# Substitutions in a minibinder against a Bacteroidota four helix bundle protein

The target is a four helix bundle protein from Bacteroidota.

Target sequence: MAYKEKNNVVVDKSFYFGCDIVNFCKELKQNHDFEIARQLIRSGTSIGANIRESQRGVSTKDFKNKLGIALKEADETLYWLDIIEETTMEVPNNLKAKCEELIKLLVTIIKNS

Starting binder sequence: GITLDEAVERAVKGGRSYAEDNIEFDPDADEEEQDEKVEGSIFLVLAEIIDGVSYAYNDAGETLSDKNLEEAGKRAKKAAAKIVAEVKAAQ

Computed backbone of the complex, before any changes:
């Protein structure tokens, strides 16, 4: 648990959220919505990628910048989910809720920096 | 369950541990460099504490409300500043 007990909830949440996005995108691809699925996968998996990169950074500037990028990707992801729900298919309620939770955590960290 | 006070207390302990293990001040650095390190260290510890609060609620099976998250952020900022100052003074 130094590794596991210090495992960052935001890191874990963003990773599994990315997995949820990939799985949801399988439904979009089965429905032949390939281009919107590509956009959603990119933004949805980039959240966790940027958060993980922030954990490896030694400079505060890089850490804050990576969290800012992660927040931007989370906002974009919610935007694509909203577009899909309006135009294409029902989006699982828990998927949007998980994205919103990530946004709230990131905002709180950045706001109090 | 867990209360906000309990979650913050646990998270602050974790943040202090993080700071003690990972933050080192160069006594030969100039004032600007030391100030930058302090500010950066406070941000890192702040992030660790906020994440630790979220972790404590998740571990307890409790929902972290928006109101409690906002308050946790304020407490984390104050605690992070105190932790970094104490770690620096101990070196």
């Amino acid at each position: 648990m130094a590794y596991k007990e210090k495992n960052n909830v935001v890191v874990d949440k963003s990773f599994y959220f990315g997995c949820d996005i990939v799985n949801f995108c399988k439904e979009l691809k089965q429905n032949h919505d390939f281009e919107i699925a590509r956009q959603l996968i990119r933004s949805g998996t980039s959240i966790g990628a940027n958060i993980r990169e922030s954990q490896r950074g030694v400079s505060t500037k890089d850490f804050k910048n990576k969290l800012g990028i992660a927040l931007k990707e989370a906002d974009e992801t919610l935007y694509w989910l909203d577009i899909i729900e309006e135009t294409t298919m029902e989006v699982p309620n828990n998927l949007k809720a998980k994205c919103e939770e990530l946004i709230k955590l990131l905002v709180t960290i950045i706001k109090n920096s | 369950g867990i209360t906000l006070d309990e979650a913050v207390e646990r998270a602050v302990k974790g943040g202090r541990s993080y700071a003690e293990d990972n933050i080192e001040f160069d006594p030969d650095a100039d004032e600007e460099e030391q100030d930058e390190k302090v500010e950066g260290s406070i941000f890192l510890v702040l992030a660790e504490i906020i994440d630790g609060v979220s972790y404590a609620y998740n571990d307890a099976g409790e929902t972290l409300s928006d109101k409690n998250l906002e308050e946790a952020g304020k407490r984390a900022k104050k605690a992070a500043a105190k932790i970094v100052a104490e770690v620096k003074a101990a070196q």

All structures and binding outcomes here are computed predictions, not measurements.

## G73T

Should we expect G73T to change binding relative to the starting design, our first reference?

Yes, predicted binding worsens. Binder G73, in helix 3, grazes target T108 and N112, and the threonine candidate has no reliable pose. There may be too little room for a branched side chain.

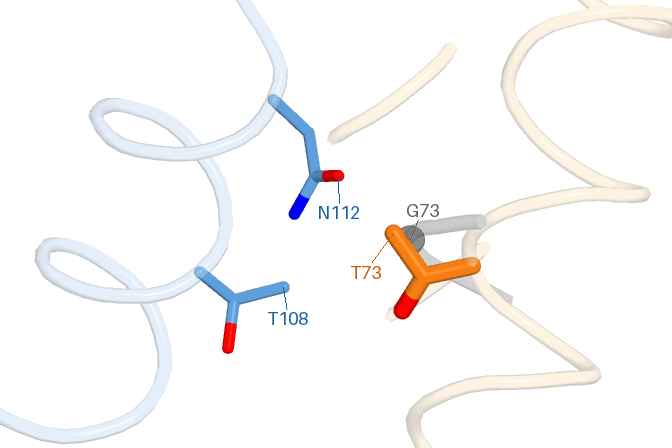
G73T near target T108 and N112, with the old side chain gray, the new one orange and target residues blue. Throughout, dashed lines are the polar contacts of just the one model drawn; a bond that most other predictions lack is treated as absent in the text.

## L46H

Does the L46H candidate bind less or more avidly than the reference?

Far less avidly, by prediction. Binder L46, in helix 2, rests against target N112, while histidine leaves the complex without a convincing arrangement. A rigid, polar ring probably fits poorly here.

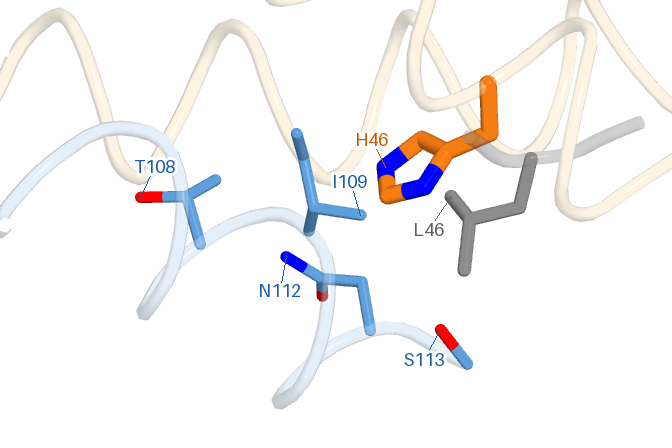
L46H near target T108, I109, N112 and S113.

## G40L and E48Q

Are G40L and E48Q likely to hurt the interaction?

No, they are predicted to help greatly, and this candidate becomes the reference. In binder helix 2, G40 makes only a backbone hydrogen bond to target T60, whereas leucine lies against V58, S59 and T60. Binder E48 has no lasting contact, and glutamine brushes target K6, N7 and N8. Added packing is a plausible cause, but neither substitution is tested alone.

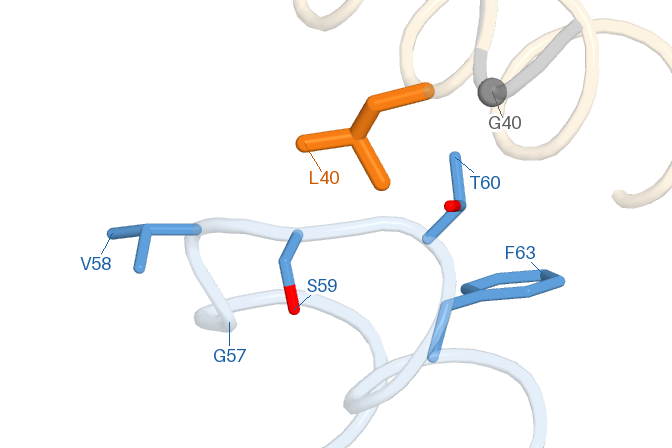
G40L near target V58, S59, T60 and F63.

## R10K

Does R10K make the binder stick better?

No, predicted binding stays roughly where it was, and R10 remains. Neither side chain at this helix 1 position holds a target contact, although binder K77 gains packing against target N112.

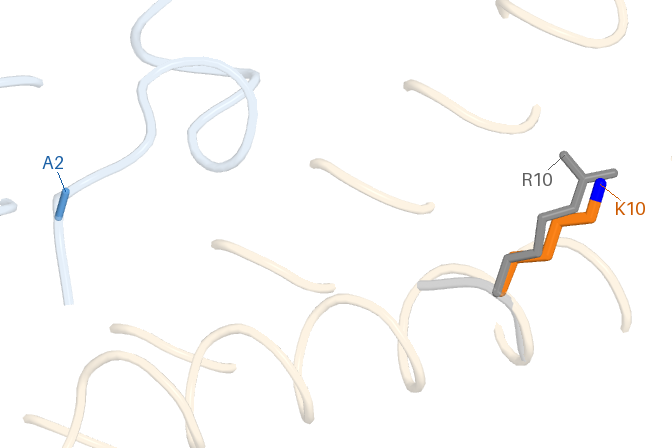
R10K with target A2.

## F43Y and L46F

Should F43Y with L46F leave binding intact, or change it?

They change it greatly for the worse in the prediction, leaving no dependable pose. In the reference, binder F43 meets target T60, F63, K64 and S113, and binder L46 meets target I109 and N112. As with histidine, a ring at 46 may fit badly, though this pair cannot separate the two effects.

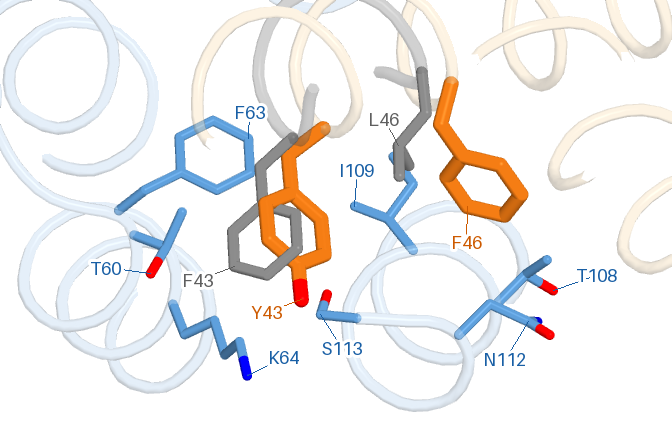
F43Y and L46F near target T60, F63, I109 and N112.

## K74M

Is the K74M candidate a weaker or stronger binder than the reference?

It is predicted to bind about equally, and is not kept. Lysine and methionine at this helix 3 position both just skim target N112, so the charge seems to matter little.

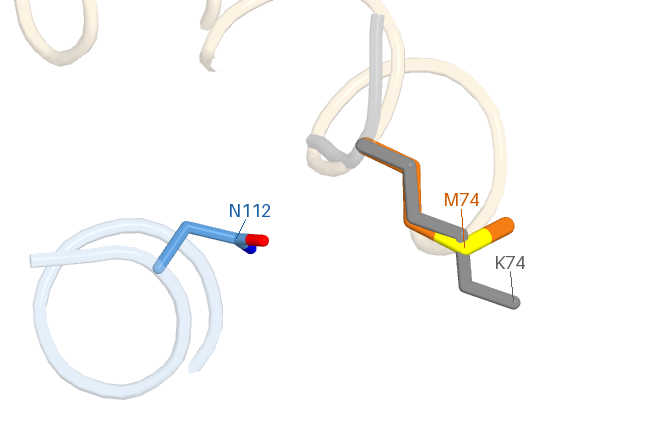
K74M near target N112.

## E36V and L40A

Is E36V with L40A likely to hurt?

Yes, predicted binding falls sharply. In helix 2, binder E36 hydrogen bonds to target T60, including its backbone; valine instead touches target V58. Alanine at 40 trades leucine's contacts with target V58, S59 and T60 for F63, and binder F43 regains target I109. A looser hold on the target loop may explain the loss, but either substitution could contribute.

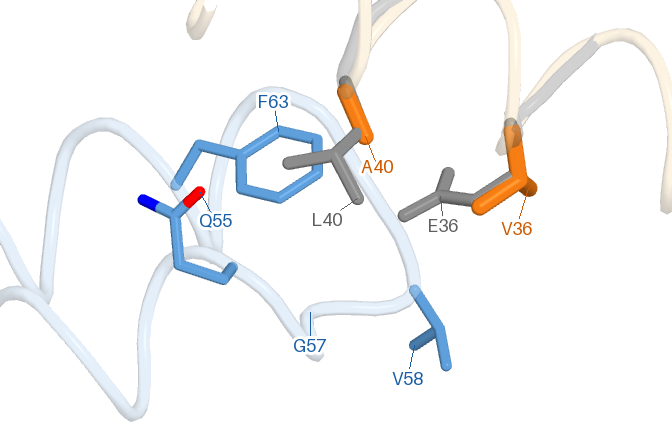
L40A and E36V near target V58 and F63, with the old binder laid onto the new pose.

## L46M

Does L46M tighten the binder's hold?

Yes, predicted binding improves, making this the new reference. Methionine keeps leucine's contacts with target I109 and N112 and also reaches S113. Binder K77 now lies against target N112 and hydrogen bonds to its backbone. A flexible, unbranched chain may suit the end of this target helix better than the rings do.

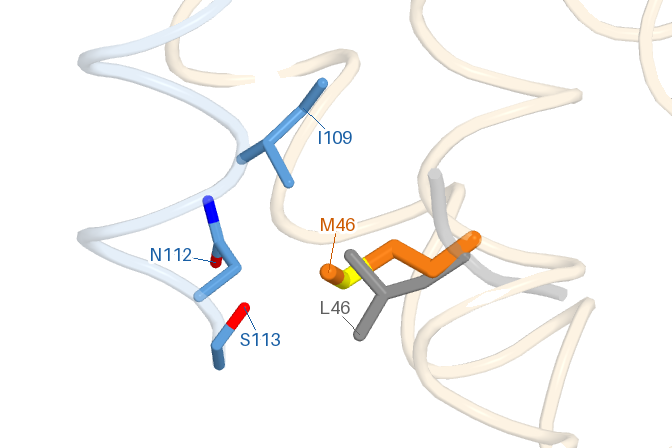
L46M near target I109, N112 and S113.

## S54A and Y55N

Should we expect binding to stay intact with S54A and Y55N?

No, it is predicted to be far worse, with no trustworthy pose. In helix 2, binder S54 hydrogen bonds to target E101 and sits against L105, while binder Y55 only grazes target Y3. Losing the serine hydroxyl is a reasonable suspect, though it is not isolated.

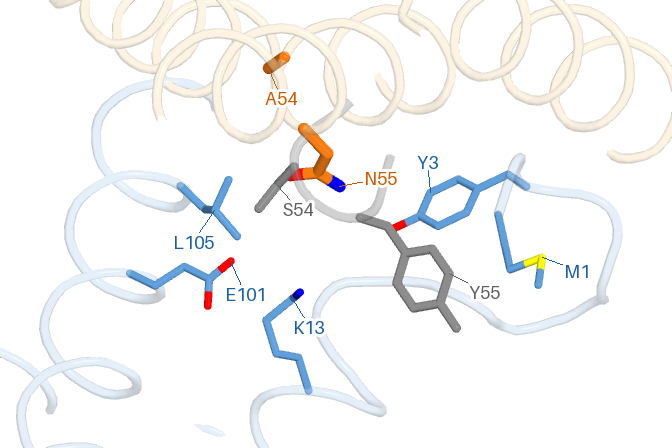
S54A and Y55N near target Y3, K13, E101 and L105, with the candidate laid onto the earlier design's pose.

## D51V

Does the D51V candidate bind less or more avidly?

Far more avidly, by prediction, and it becomes the reference. Binder D51, in helix 2, contacts target V9 and V10, hydrogen bonds to the V10 backbone and forms a salt bridge with K13. Valine gives up the polar bonds and nestles against all three, probably avoiding the cost of burying a charge beside nonpolar side chains. Binder Y18 and N22 also gain hydrogen bonds, to target E5 and the K6 backbone respectively.

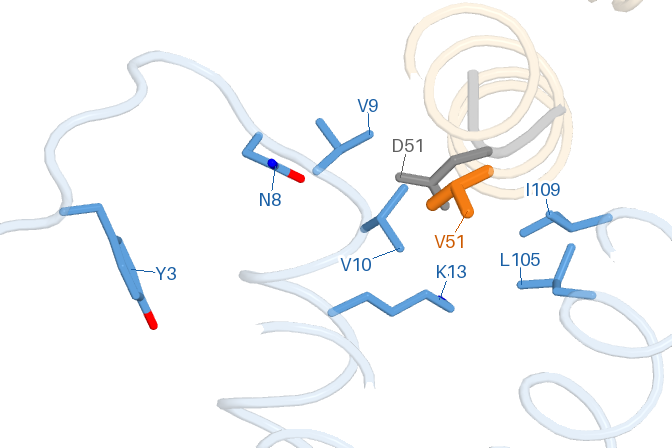
D51V near target V9, V10 and K13.

## F43Q

Is F43Q likely to harm the interaction?

No, the modelled interaction is about the same, and F43 stays. Glutamine covers the same target residues, T60, F63 and S113, suggesting that an aromatic ring is dispensable here.

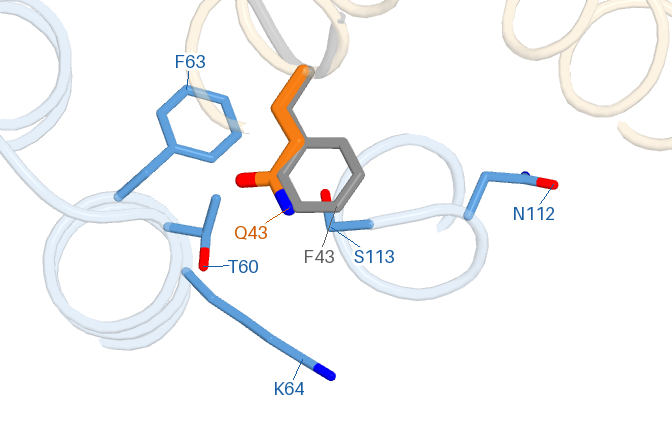
F43Q near target T60, F63 and S113.

## E39K and F43L

Do E39K and F43L make the binder stick better?

No, predicted binding hardly moves, and neither is kept. Leucine preserves the contacts of binder F43. One helical turn away, binder E39 leans on target T60, which lysine scarcely reaches. Binder D21 gains a hydrogen bond to target N7 while binder Y18 loses packing against target E5, so small changes may cancel.

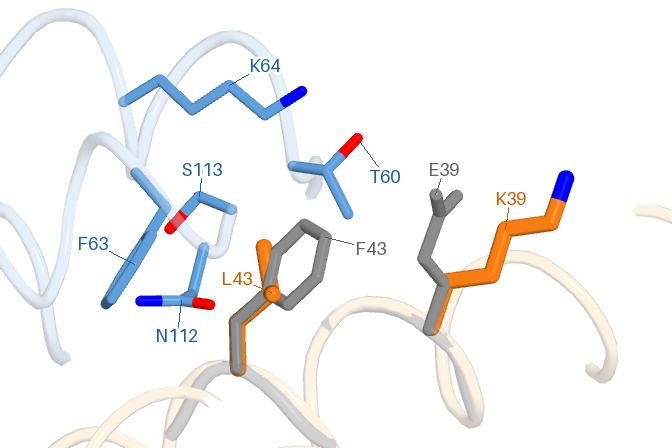
F43L and E39K near target T60, F63 and S113.

## S17Q

Should S17Q leave binding intact, or change it?

It leaves predicted binding intact, and the reference stands. Binder S17, in helix 1, has only a glancing contact with target N7, and the longer glutamine finds no steady partner.

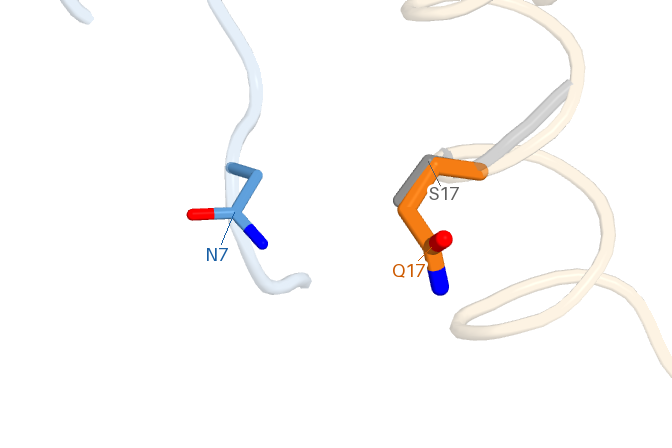
S17Q near target N7.

## F43Y

Does F43Y alone make binding less or more avid?

Predicted binding is about equal, so the reference is unchanged. Tyrosine meets target T60, F63 and S113 as phenylalanine does. This points toward L46F as the trouble in the earlier pair, although the surrounding binder has since changed.

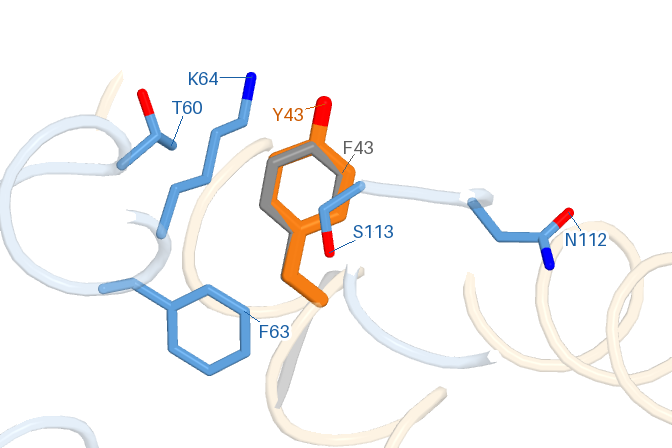
F43Y near target T60, F63 and S113.

## L69S

Is L69S likely to weaken the interaction?

No, it is expected to stay about the same, and L69 remains. This helix 3 leucine rests against target K104 and T108. Serine still touches K104 and hydrogen bonds to T108, while the backbone of binder L64 bonds to target K104. Polar contacts may make up for lost packing.

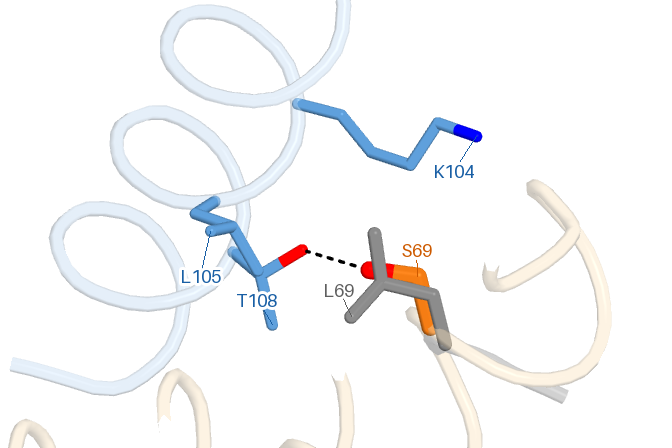
L69S near target K104, L105 and T108.

## M46L and K77Y

Do M46L and K77Y improve the binder's grip?

No, computed binding stays roughly level, and neither is carried forward. Leucine keeps target I109 but loses N112 and S113. In helix 3, tyrosine merely brushes target N112, without lysine's hydrogen bond to its backbone. Given the earlier gain from L46M, the contacts do not explain this tolerance.

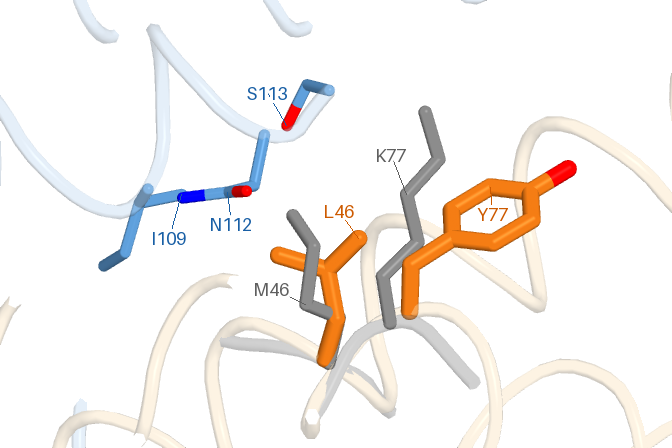
M46L and K77Y near target I109, N112 and S113.

## F43N and Y55N

Should we expect F43N with Y55N to change binding?

No, predicted binding holds, as does the reference. Binder N43 hydrogen bonds to target T60 and still meets F63 and S113. Binder N55 exchanges tyrosine's packing against target V9 and K13 for a hydrogen bond to K13. This casts more suspicion on S54A in the earlier pair, though that candidate lacks V51.

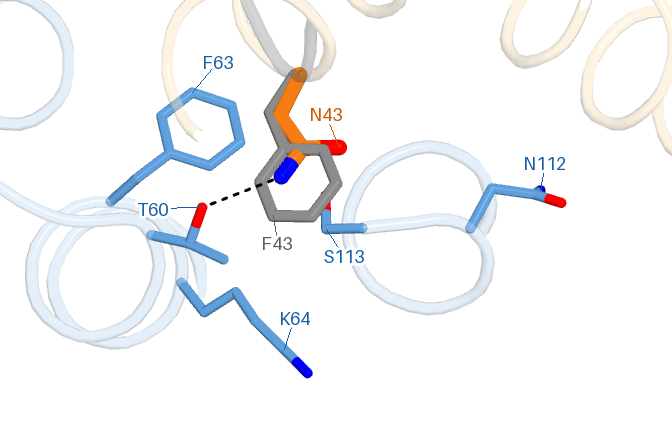
F43N near target T60, F63 and S113.

## L40F and Y55E

Does the candidate with L40F and Y55E bind less or more avidly?

About equally, by prediction, so it is set aside. Phenylalanine keeps target V58 and F63 and swaps T60 for G57. Binder E55 loses tyrosine's packing and forms a salt bridge with target K13, perhaps offset by repulsion from nearby target E101.

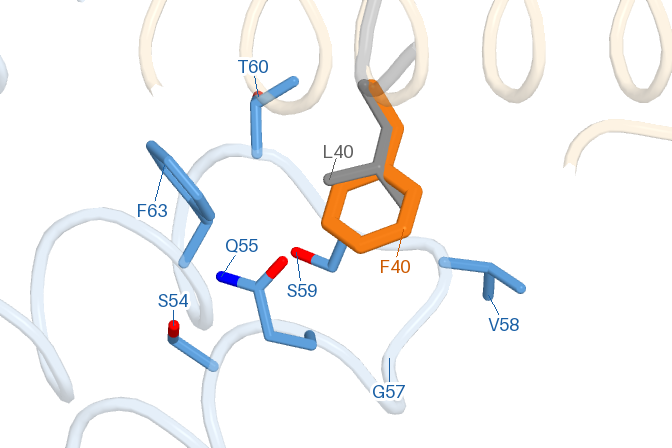
L40F near target G57, V58 and F63.

## E36R

Is E36R likely to hurt?

No, the predicted interaction stays about the same, and E36 is retained. Glutamate touches target S59 and hydrogen bonds to the T60 backbone, while arginine has no lasting contact. Those contacts thus look optional, which suggests, without proving, that L40A drives the loss seen with E36V.

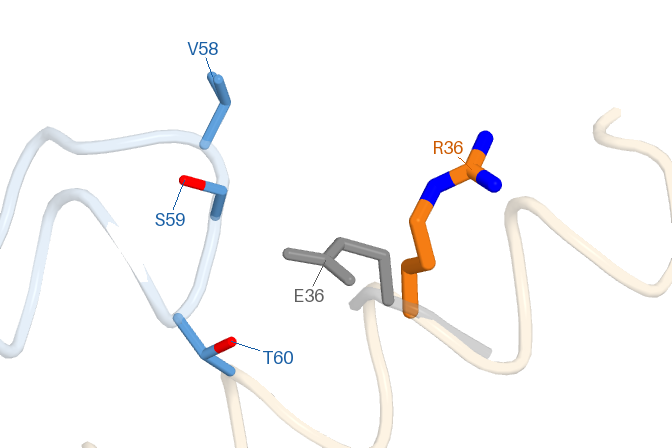
E36R near target V58, S59 and T60.

## What this target wants from a binder

The best design carries G40L, L46M, E48Q and D51V. It has a confidently modelled interface and is predicted to bind far better than the start.

Final binder sequence: GITLDEAVERAVKGGRSYAEDNIEFDPDADEEEQDEKVELSIFLVMAQIIVGVSYAYNDAGETLSDKNLEEAGKRAKKAAAKIVAEVKAAQ

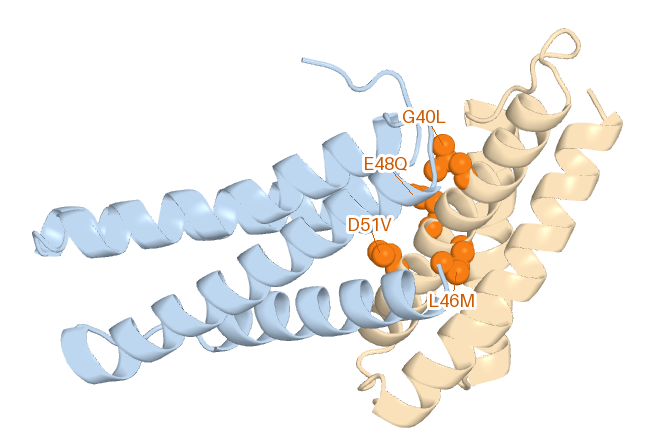
The whole final complex, with the target pale blue, the binder pale orange and side chains that differ from the start as orange spheres.

The predictions favor an interface built on binder helix 2. They prefer nonpolar valine to aspartate at 51, against target V9, V10 and K13. At binder position 40 they favor a large hydrophobic residue, leucine or phenylalanine, against target V58 and F63, with the caveat that leucine arrives together with Q48, which finally hydrogen bonds to target N8 and the V9 backbone. Binder position 46 suits a flexible chain such as methionine beside target I109, N112 and S113, and the hydrogen bond from binder S54 to target E101 is probably worth keeping.

Binder position 43 accepts aromatic, aliphatic and amide side chains, and 36, 55 and 69 tolerate the substitutions tried once V51 is present. The predictions argue against threonine at binder position 73 and histidine at 46, and, less certainly, against phenylalanine at 46 and alanine at 40 or 54.